User: An arginine on a strand, near a patch of hydrophobic side chains, marks this site on a DUF2442 domain-containing protein from the Bacteroidota/Chlorobiota group. The binder is a nanobody.

Target: MKQTAVISIKTVTYHEPYFITFRFSDGLVRTVDFGPFLRTAKNPMTKKYLDTKLFKNFAIEHGDIVWNDYELCFPIWDLYEGSI

Starting nanobody: QVQLQESGGGLVQAGGSLRLSCTTSGFTSSFKAMSWFRQAPGEEREFVGAIILSIDLTDYADSVEGRFTISRDNAKNTFYLQMNSLKTEDTAVYYCARLKPDSMFIDPERSYDVWGQGTQVTVSS

Backbone model:
Amino acid sequence: MKQTAVISIKTVTYHEPYFITFRFSDGLVRTVDFGPFLRTAKNPMTKKYLDTKLFKNFAIEHGDIVWNDYELCFPIWDLYEGSI
Amino acid sequence: QVQLQESGGGLVQAGGSLRLSCTTSGFTSSFKAMSWFRQAPGEEREFVGAIILSIDLTDYADSVEGRFTISRDNAKNTFYLQMNSLKTEDTAVYYCARLKPDSMFIDPERSYDVWGQGTQVTVSS
Repeated sequence: MKQTAVISIKTVTYHEPYFITFRFSDGLVRTVDFGPFLRTAKNPMTKKYLDTKLFKNFAIEHGDIVWNDYELCFPIWDLYEGSI
Repeated sequence: QVQLQESGGGLVQAGGSLRLSCTTSGFTSSFKAMSWFRQAPGEEREFVGAIILSIDLTDYADSVEGRFTISRDNAKNTFYLQMNSLKTEDTAVYYCARLKPDSMFIDPERSYDVWGQGTQVTVSS
């Protein structure tokens, strides 16, 4: 049985260059700076998102934040728990 | 090497206002973010709000949203917490803290590496 997840993302707000604020269905507000993750990534397919034009072009799909058809993605649970 | 010092705490009646200060020994421009936390006796330290300097964003816990405001004065190397419409549940020791530069998450206390000594705020009914 998976952890019962009634939690969904209500809104996302992008703040240049790599900050995103997530507002969750239970009222949690979490601001995440993706800069450290992108700057330390070794995979060029990940590191290319240091270009803010690519980074800001994300979507919410099936409860995840995704870029370019899941080329880069983060599950909602990791964002909610603060465990990336 | 950076040191933080809170001041401005005291006794205030419910419904009142108080402004806390956090003076830094370094330049405020070198901070990625600064946050206020608070701790009531027997409780864990809780996030109150942050100012993220690189993007000029303020972010607040739901319990204080609309009542508290974070600001800064770069000339004085000081951050402020303006607390309005105070309630007895706001009684706590208030701390300012500096975000570790490589932190991804702004609200957890583990993201912070420098802490002030704290200043007591007591709200009486």

How do they meet?

Expert: The structures and outcomes here all come from computation, with nothing measured experimentally. Numbering is sequential along each chain and follows no antibody scheme.

The binder's CDR3 runs along the target strand carrying that arginine, Arg30, and pairs with the backbone of target Thr31 and Asp33. CDR2 covers target His15 and Phe19, while CDR1 reaches Phe19 and Asp33. Each variant is made from the incumbent, the best design so far, and compared with it.

User: What does M104F in the binder's CDR3 do?

Expert: It ranks far lower. Met104 lies against target Val32, Phe34, Phe37 and Ile84. Phenylalanine keeps these and the backbone hydrogen bond to Asp33, and also reaches target Phe74 and Leu79. The contacts don't explain the drop, though a rigid ring may fit less comfortably than flexible methionine.

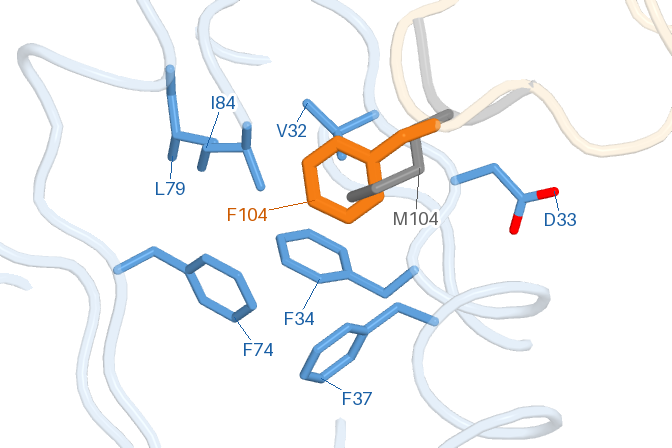
M104F, with the old side chain gray, the new one orange, and target residues including Phe34, Phe37 and Phe74 blue. Throughout, dashed lines are the polar contacts of just the one model drawn; a bond that most other predictions lack is treated as absent in the text.

User: And R110T, further along CDR3?

Expert: Predicted binding is much weaker. Arg110 hydrogen-bonds to the backbone of target Gly82, whereas threonine makes no lasting contact. It is probably too short to reach that loop.

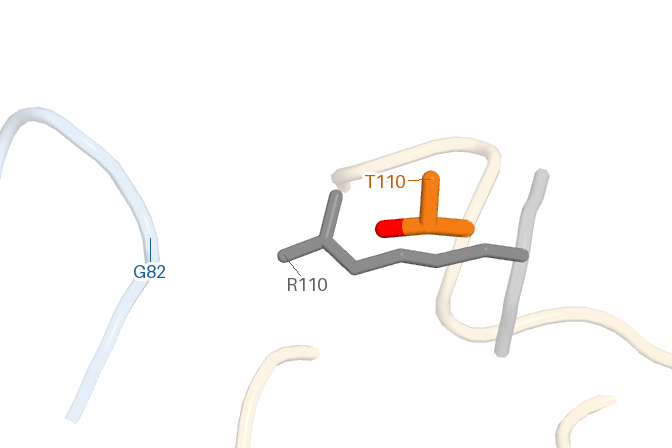
R110T beside target Gly82.

User: What about K32A in CDR1?

Expert: Computed binding goes down sharply. Lys32 rests against target Phe19 and forms a salt bridge with Asp33. Alanine does neither, suggesting that lysine's length and positive charge suit this spot.

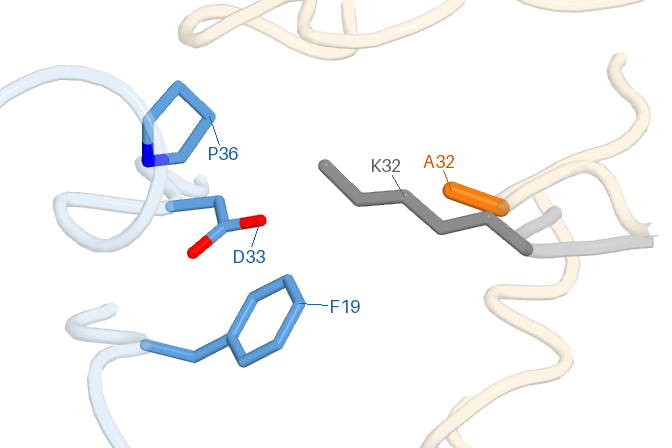
K32A with target Phe19, Asp33 and Pro36.

User: How does I106Y in CDR3 fare?

Expert: It is far less likely to bind, by the model. Ile106 sits against target Thr31, and their backbones share a hydrogen bond. The tyrosine variant cannot be placed reliably, so crowding by its ring is only a guess.

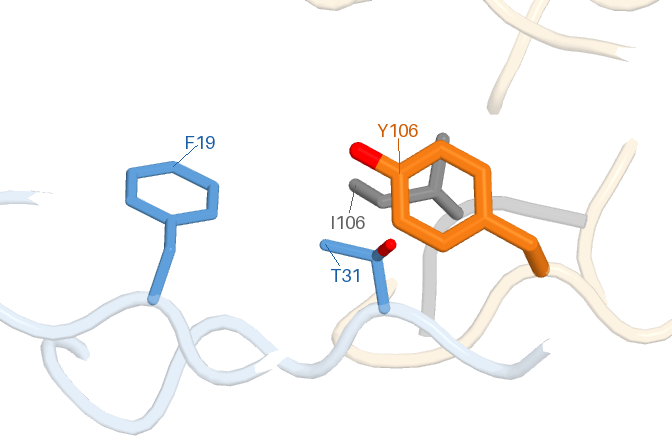
I106Y with target Phe19 and Thr31.

User: What happens with P108L in the same loop?

Expert: It ranks higher and becomes the incumbent. Pro108 has no persistent target contact, while leucine grazes target Arg30 and Gly82. Binder Ile106 gains contact with target Phe19, and binder Lys32 loses its packing against Phe19 and Asp33. Replacing rigid proline with leucine may let the loop settle better.

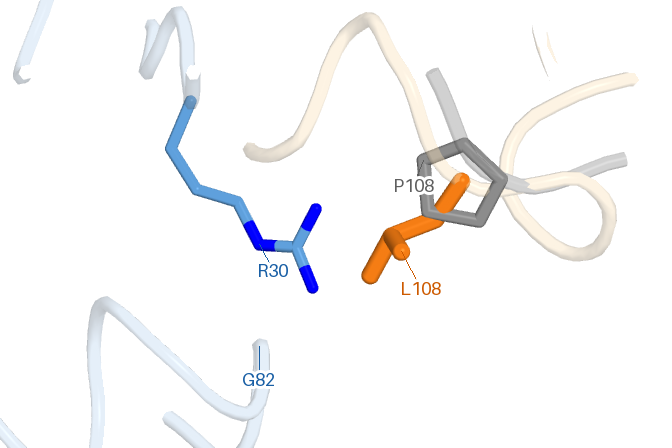
P108L near target Arg30 and Gly82.

User: And F105S, also in CDR3?

Expert: This is predicted to be strongly deleterious. Phe105 nestles among target Arg30, Val32, Leu79, Gly82 and Ile84. The serine variant has no dependable modelled arrangement, but a small polar group would presumably leave that largely hydrophobic surface uncovered.

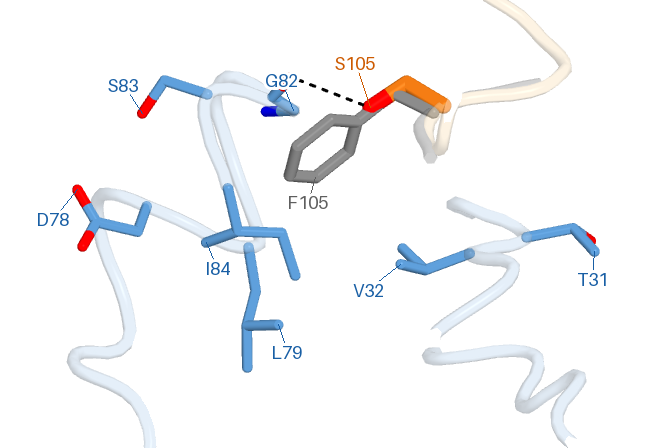
F105S with target Val32, Leu79, Gly82 and Ile84.

User: What does L108Y do?

Expert: Predicted binding is weaker. Leucine's light contacts give way to tyrosine packing against target Arg30 and Glu81. Binder Lys32 regains packing with target Asp33, and binder Asp107 adds a backbone hydrogen bond to Arg30. These gains leave the decline unexplained.

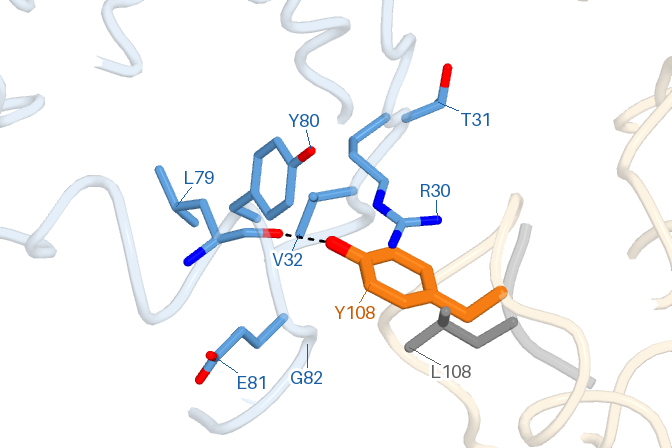
L108Y with target Arg30, Glu81 and Gly82.

User: And L108N?

Expert: It ranks lower, so Leu108 stays. Asparagine hydrogen-bonds to the backbone of target Gly82, which leucine only brushes, while binder Arg110 loses its own bond there. The two may compete, and added packing by binder Met104 and Phe105 apparently does not compensate.

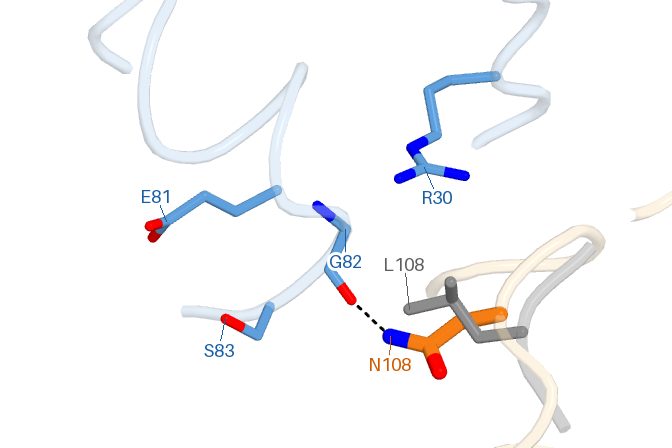
L108N with target Arg30, Glu81, Gly82 and Ser83.

User: How about F105V?

Expert: Computed binding goes down. Of phenylalanine's target partners, valine retains only Ile84. It is hydrophobic but seems too small to span the patch.

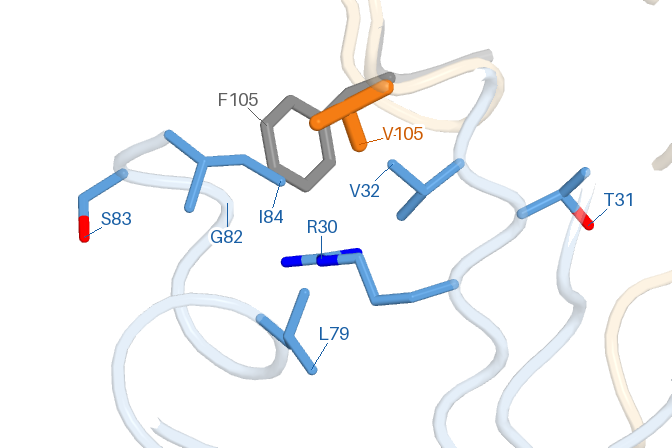
F105V with target Arg30, Val32, Leu79 and Ile84.

User: What comes of D107Q in CDR3?

Expert: Predicted binding is stronger, and the substitution joins P108L in the incumbent. Asp107 forms a salt bridge with target Arg30. Glutamine gives that up but still lies against Arg30, and now packs against target Thr31, hydrogen-bonding to its backbone and side chain. The longer, neutral amide can donate as well as accept hydrogen bonds, which plausibly suits this strand better than a charge does.

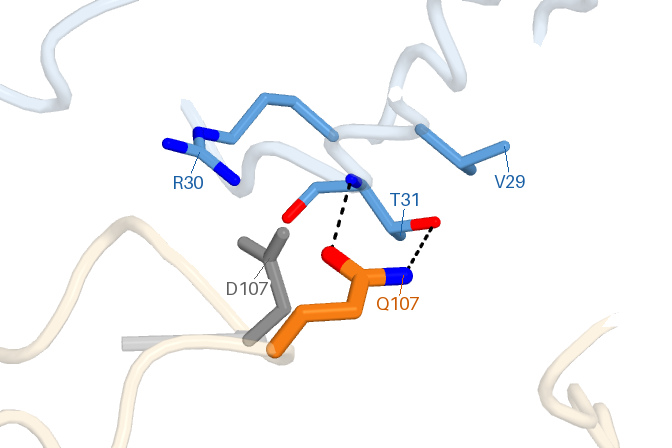
D107Q with target Val29, Arg30 and Thr31.

User: And P101N, earlier in that loop?

Expert: It is predicted to be neutral, and the incumbent keeps Pro101. Both side chains only skim target Pro36, so little seems to depend on the choice.

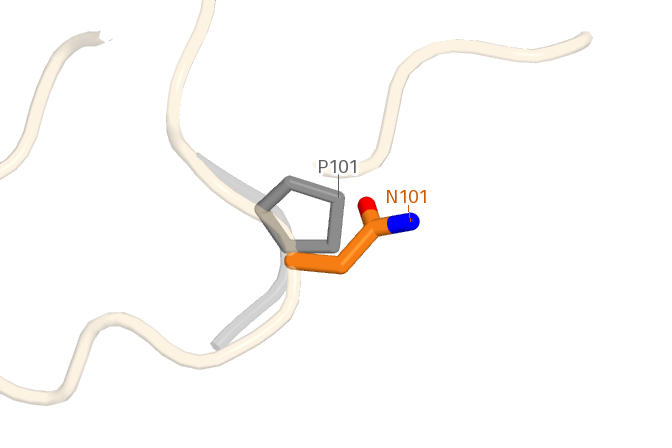
P101N, with no target residue near enough to draw.

User: What does Q107H do?

Expert: The variant ranks far lower. Histidine packs against and hydrogen-bonds to target Arg30, but loses glutamine's hold on Thr31. The backbone bond from binder Ile106 to Thr31 also disappears, as does a salt bridge between binder framework Asp62 and target Arg23. The ring may disturb the strand pairing.

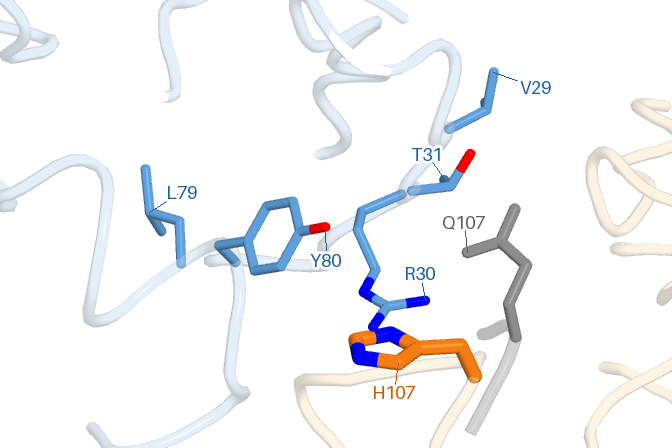
Q107H with target Val29, Arg30 and Thr31.

User: How does F105L compare?

Expert: By the model, it is much less likely to bind. Leucine keeps target Val32, Gly82 and Ile84 but misses Arg30 and Leu79. Together with serine and valine, this points to a need for the broad aromatic ring. The contacts don't explain why leucine costs more than valine.

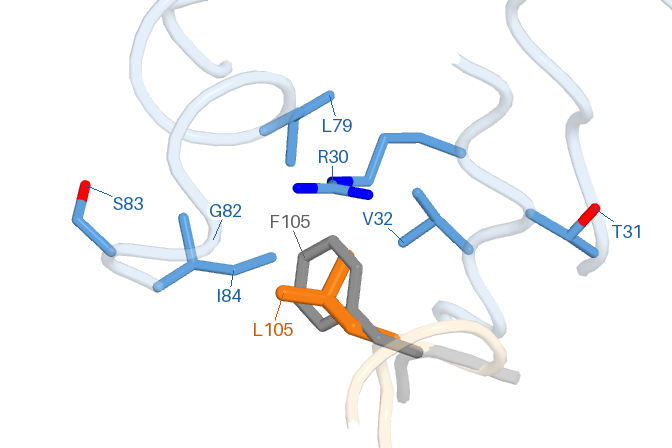
F105L with target Arg30, Val32, Leu79, Gly82 and Ile84.

User: What about S103G in CDR3?

Expert: Computed binding goes up, and the incumbent takes on Gly103. Like serine, glycine only grazes target Asp33 and Pro36, while neighboring binder Met104 loses contact with target Val32 and Phe34. No new contact accounts for the gain. Glycine may allow a more relaxed backbone turn.

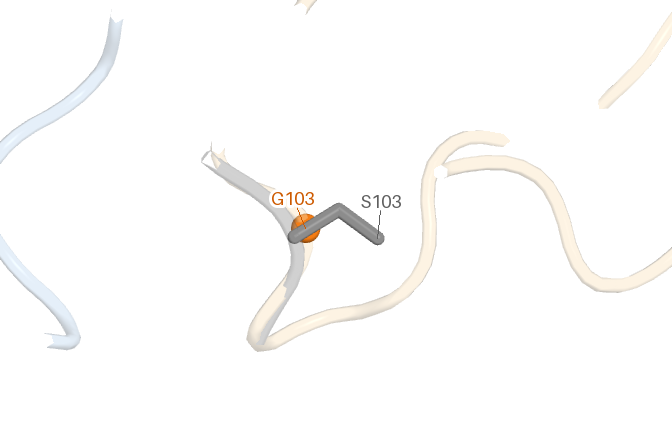
S103G, with no target residue within drawing range.

User: And M34I in the binder's CDR1?

Expert: It ranks about the same and is not kept. Neither side chain steadily touches the target. Binder Ile106 loses contact with target Phe19, at no evident cost.

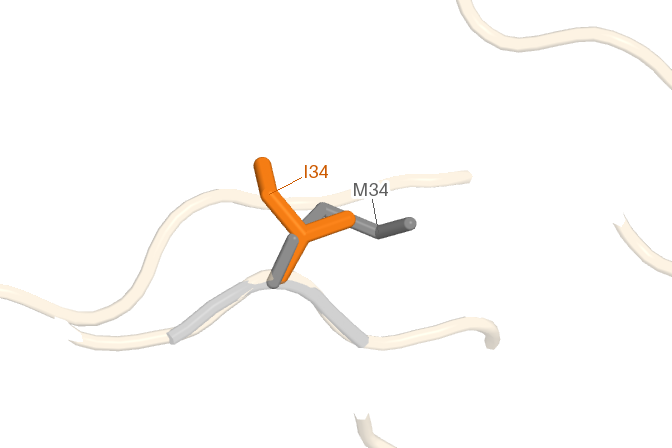
M34I, with no target residue close enough to show.

User: What happens with G103K?

Expert: It is predicted to be deleterious. Lysine keeps a faint contact with target Pro36 but none with Asp33. Binder Met104 shifts from target Pro36 toward Val32, Asp33 and Phe34, and binder Ile106 leaves target Phe19. Since glycine outranks both serine and lysine, backbone freedom may matter most here.

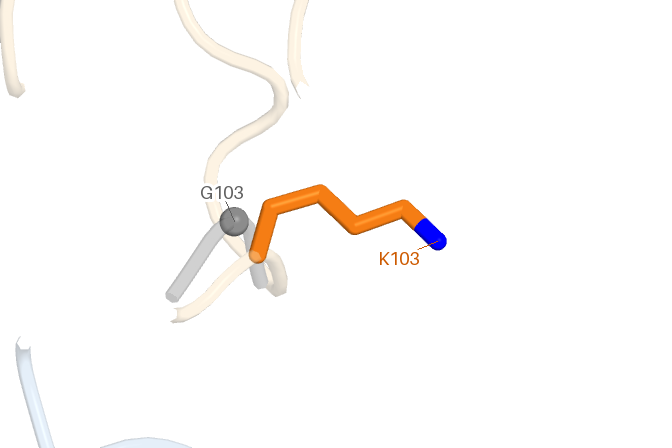
G103K, with no target residue near enough to appear.

User: How does I106Q fare?

Expert: Predicted binding is far weaker. Isoleucine's packing against target Phe19 and Thr31 fades to glancing contacts, and the backbone bond to Thr31 is lost. Binder Phe105 also loses target Arg30, and binder Asp62 its salt bridge to Arg23. With tyrosine also unfavorable, compact, beta-branched isoleucine may be what holds this segment in a strand shape.

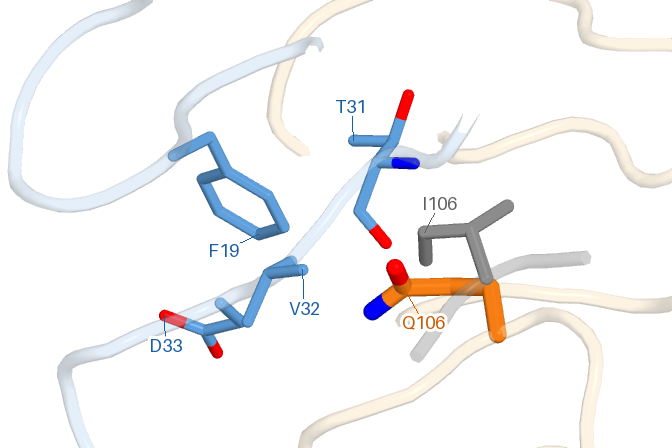
I106Q with target Phe19, Thr31, Val32 and Asp33.

User: What about D59S in CDR2?

Expert: Computed binding is essentially unchanged, so Asp59 stays. Its hydrogen bond to target Thr31 appears dispensable, since serine makes no stable contact in its place.

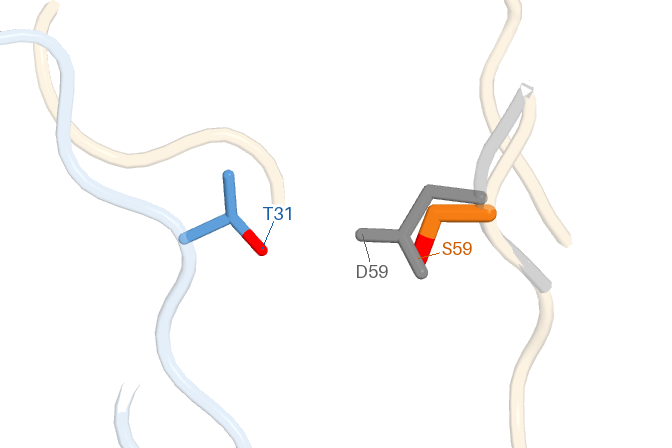
D59S beside target Thr31.

User: And S54T in that loop?

Expert: The variant ranks about level with the incumbent, which keeps Ser54. Either residue just brushes target Phe19, so the added methyl seems to offer little. Binder Ile106 again loses its Phe19 contact without apparent penalty.

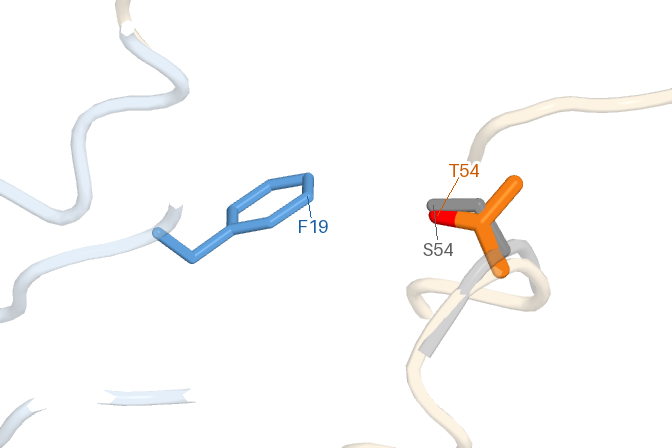
S54T beside target Phe19.

User: Which design comes out best overall?

Expert: The one carrying S103G, D107Q and P108L, all in CDR3. It ranks far higher than the start, and its interface is predicted with confidence.

Final nanobody: QVQLQESGGGLVQAGGSLRLSCTTSGFTSSFKAMSWFRQAPGEEREFVGAIILSIDLTDYADSVEGRFTISRDNAKNTFYLQMNSLKTEDTAVYYCARLKPDGMFIQLERSYDVWGQGTQVTVSS

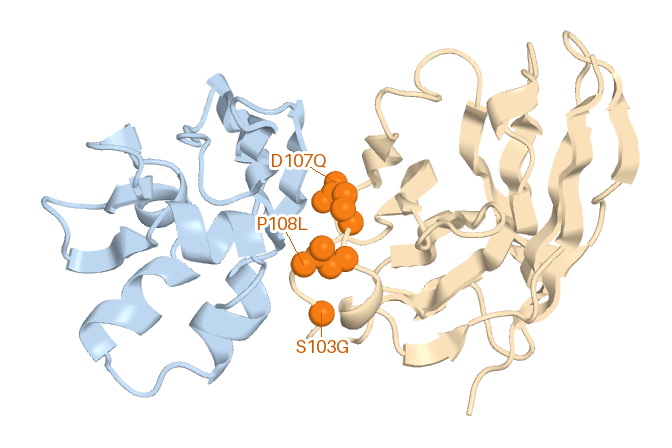
The final complex, with the target pale blue, the binder pale orange, and the side chains changed from the start as orange spheres.

User: What does this target want from a binder?

Expert: The predictions favor a CDR3 paired with the backbone of target Thr31 and Asp33, presenting flexible, hydrophobic Met104, aromatic Phe105 and branched Ile106. Around that core they favor glycine at binder position 103, an amide at 107 that bonds to target Thr31, and leucine at 108 beside target Arg30. Long, basic side chains support the edges: binder Lys32 at target Asp33, and binder Arg110 at the backbone of target Glu81 and Gly82.

They disfavor shortening those basic residues, putting the tested rings at 104, 106, 107 or 108, and removing the ring at 105, as well as lysine at 103, glutamine at 106 and asparagine at 108. Binder positions 34, 54, 59 and 101 tolerate the substitutions tried. Extra contacts alone do not ensure stronger predicted binding: side-chain fit and intact strand pairing appear to matter more.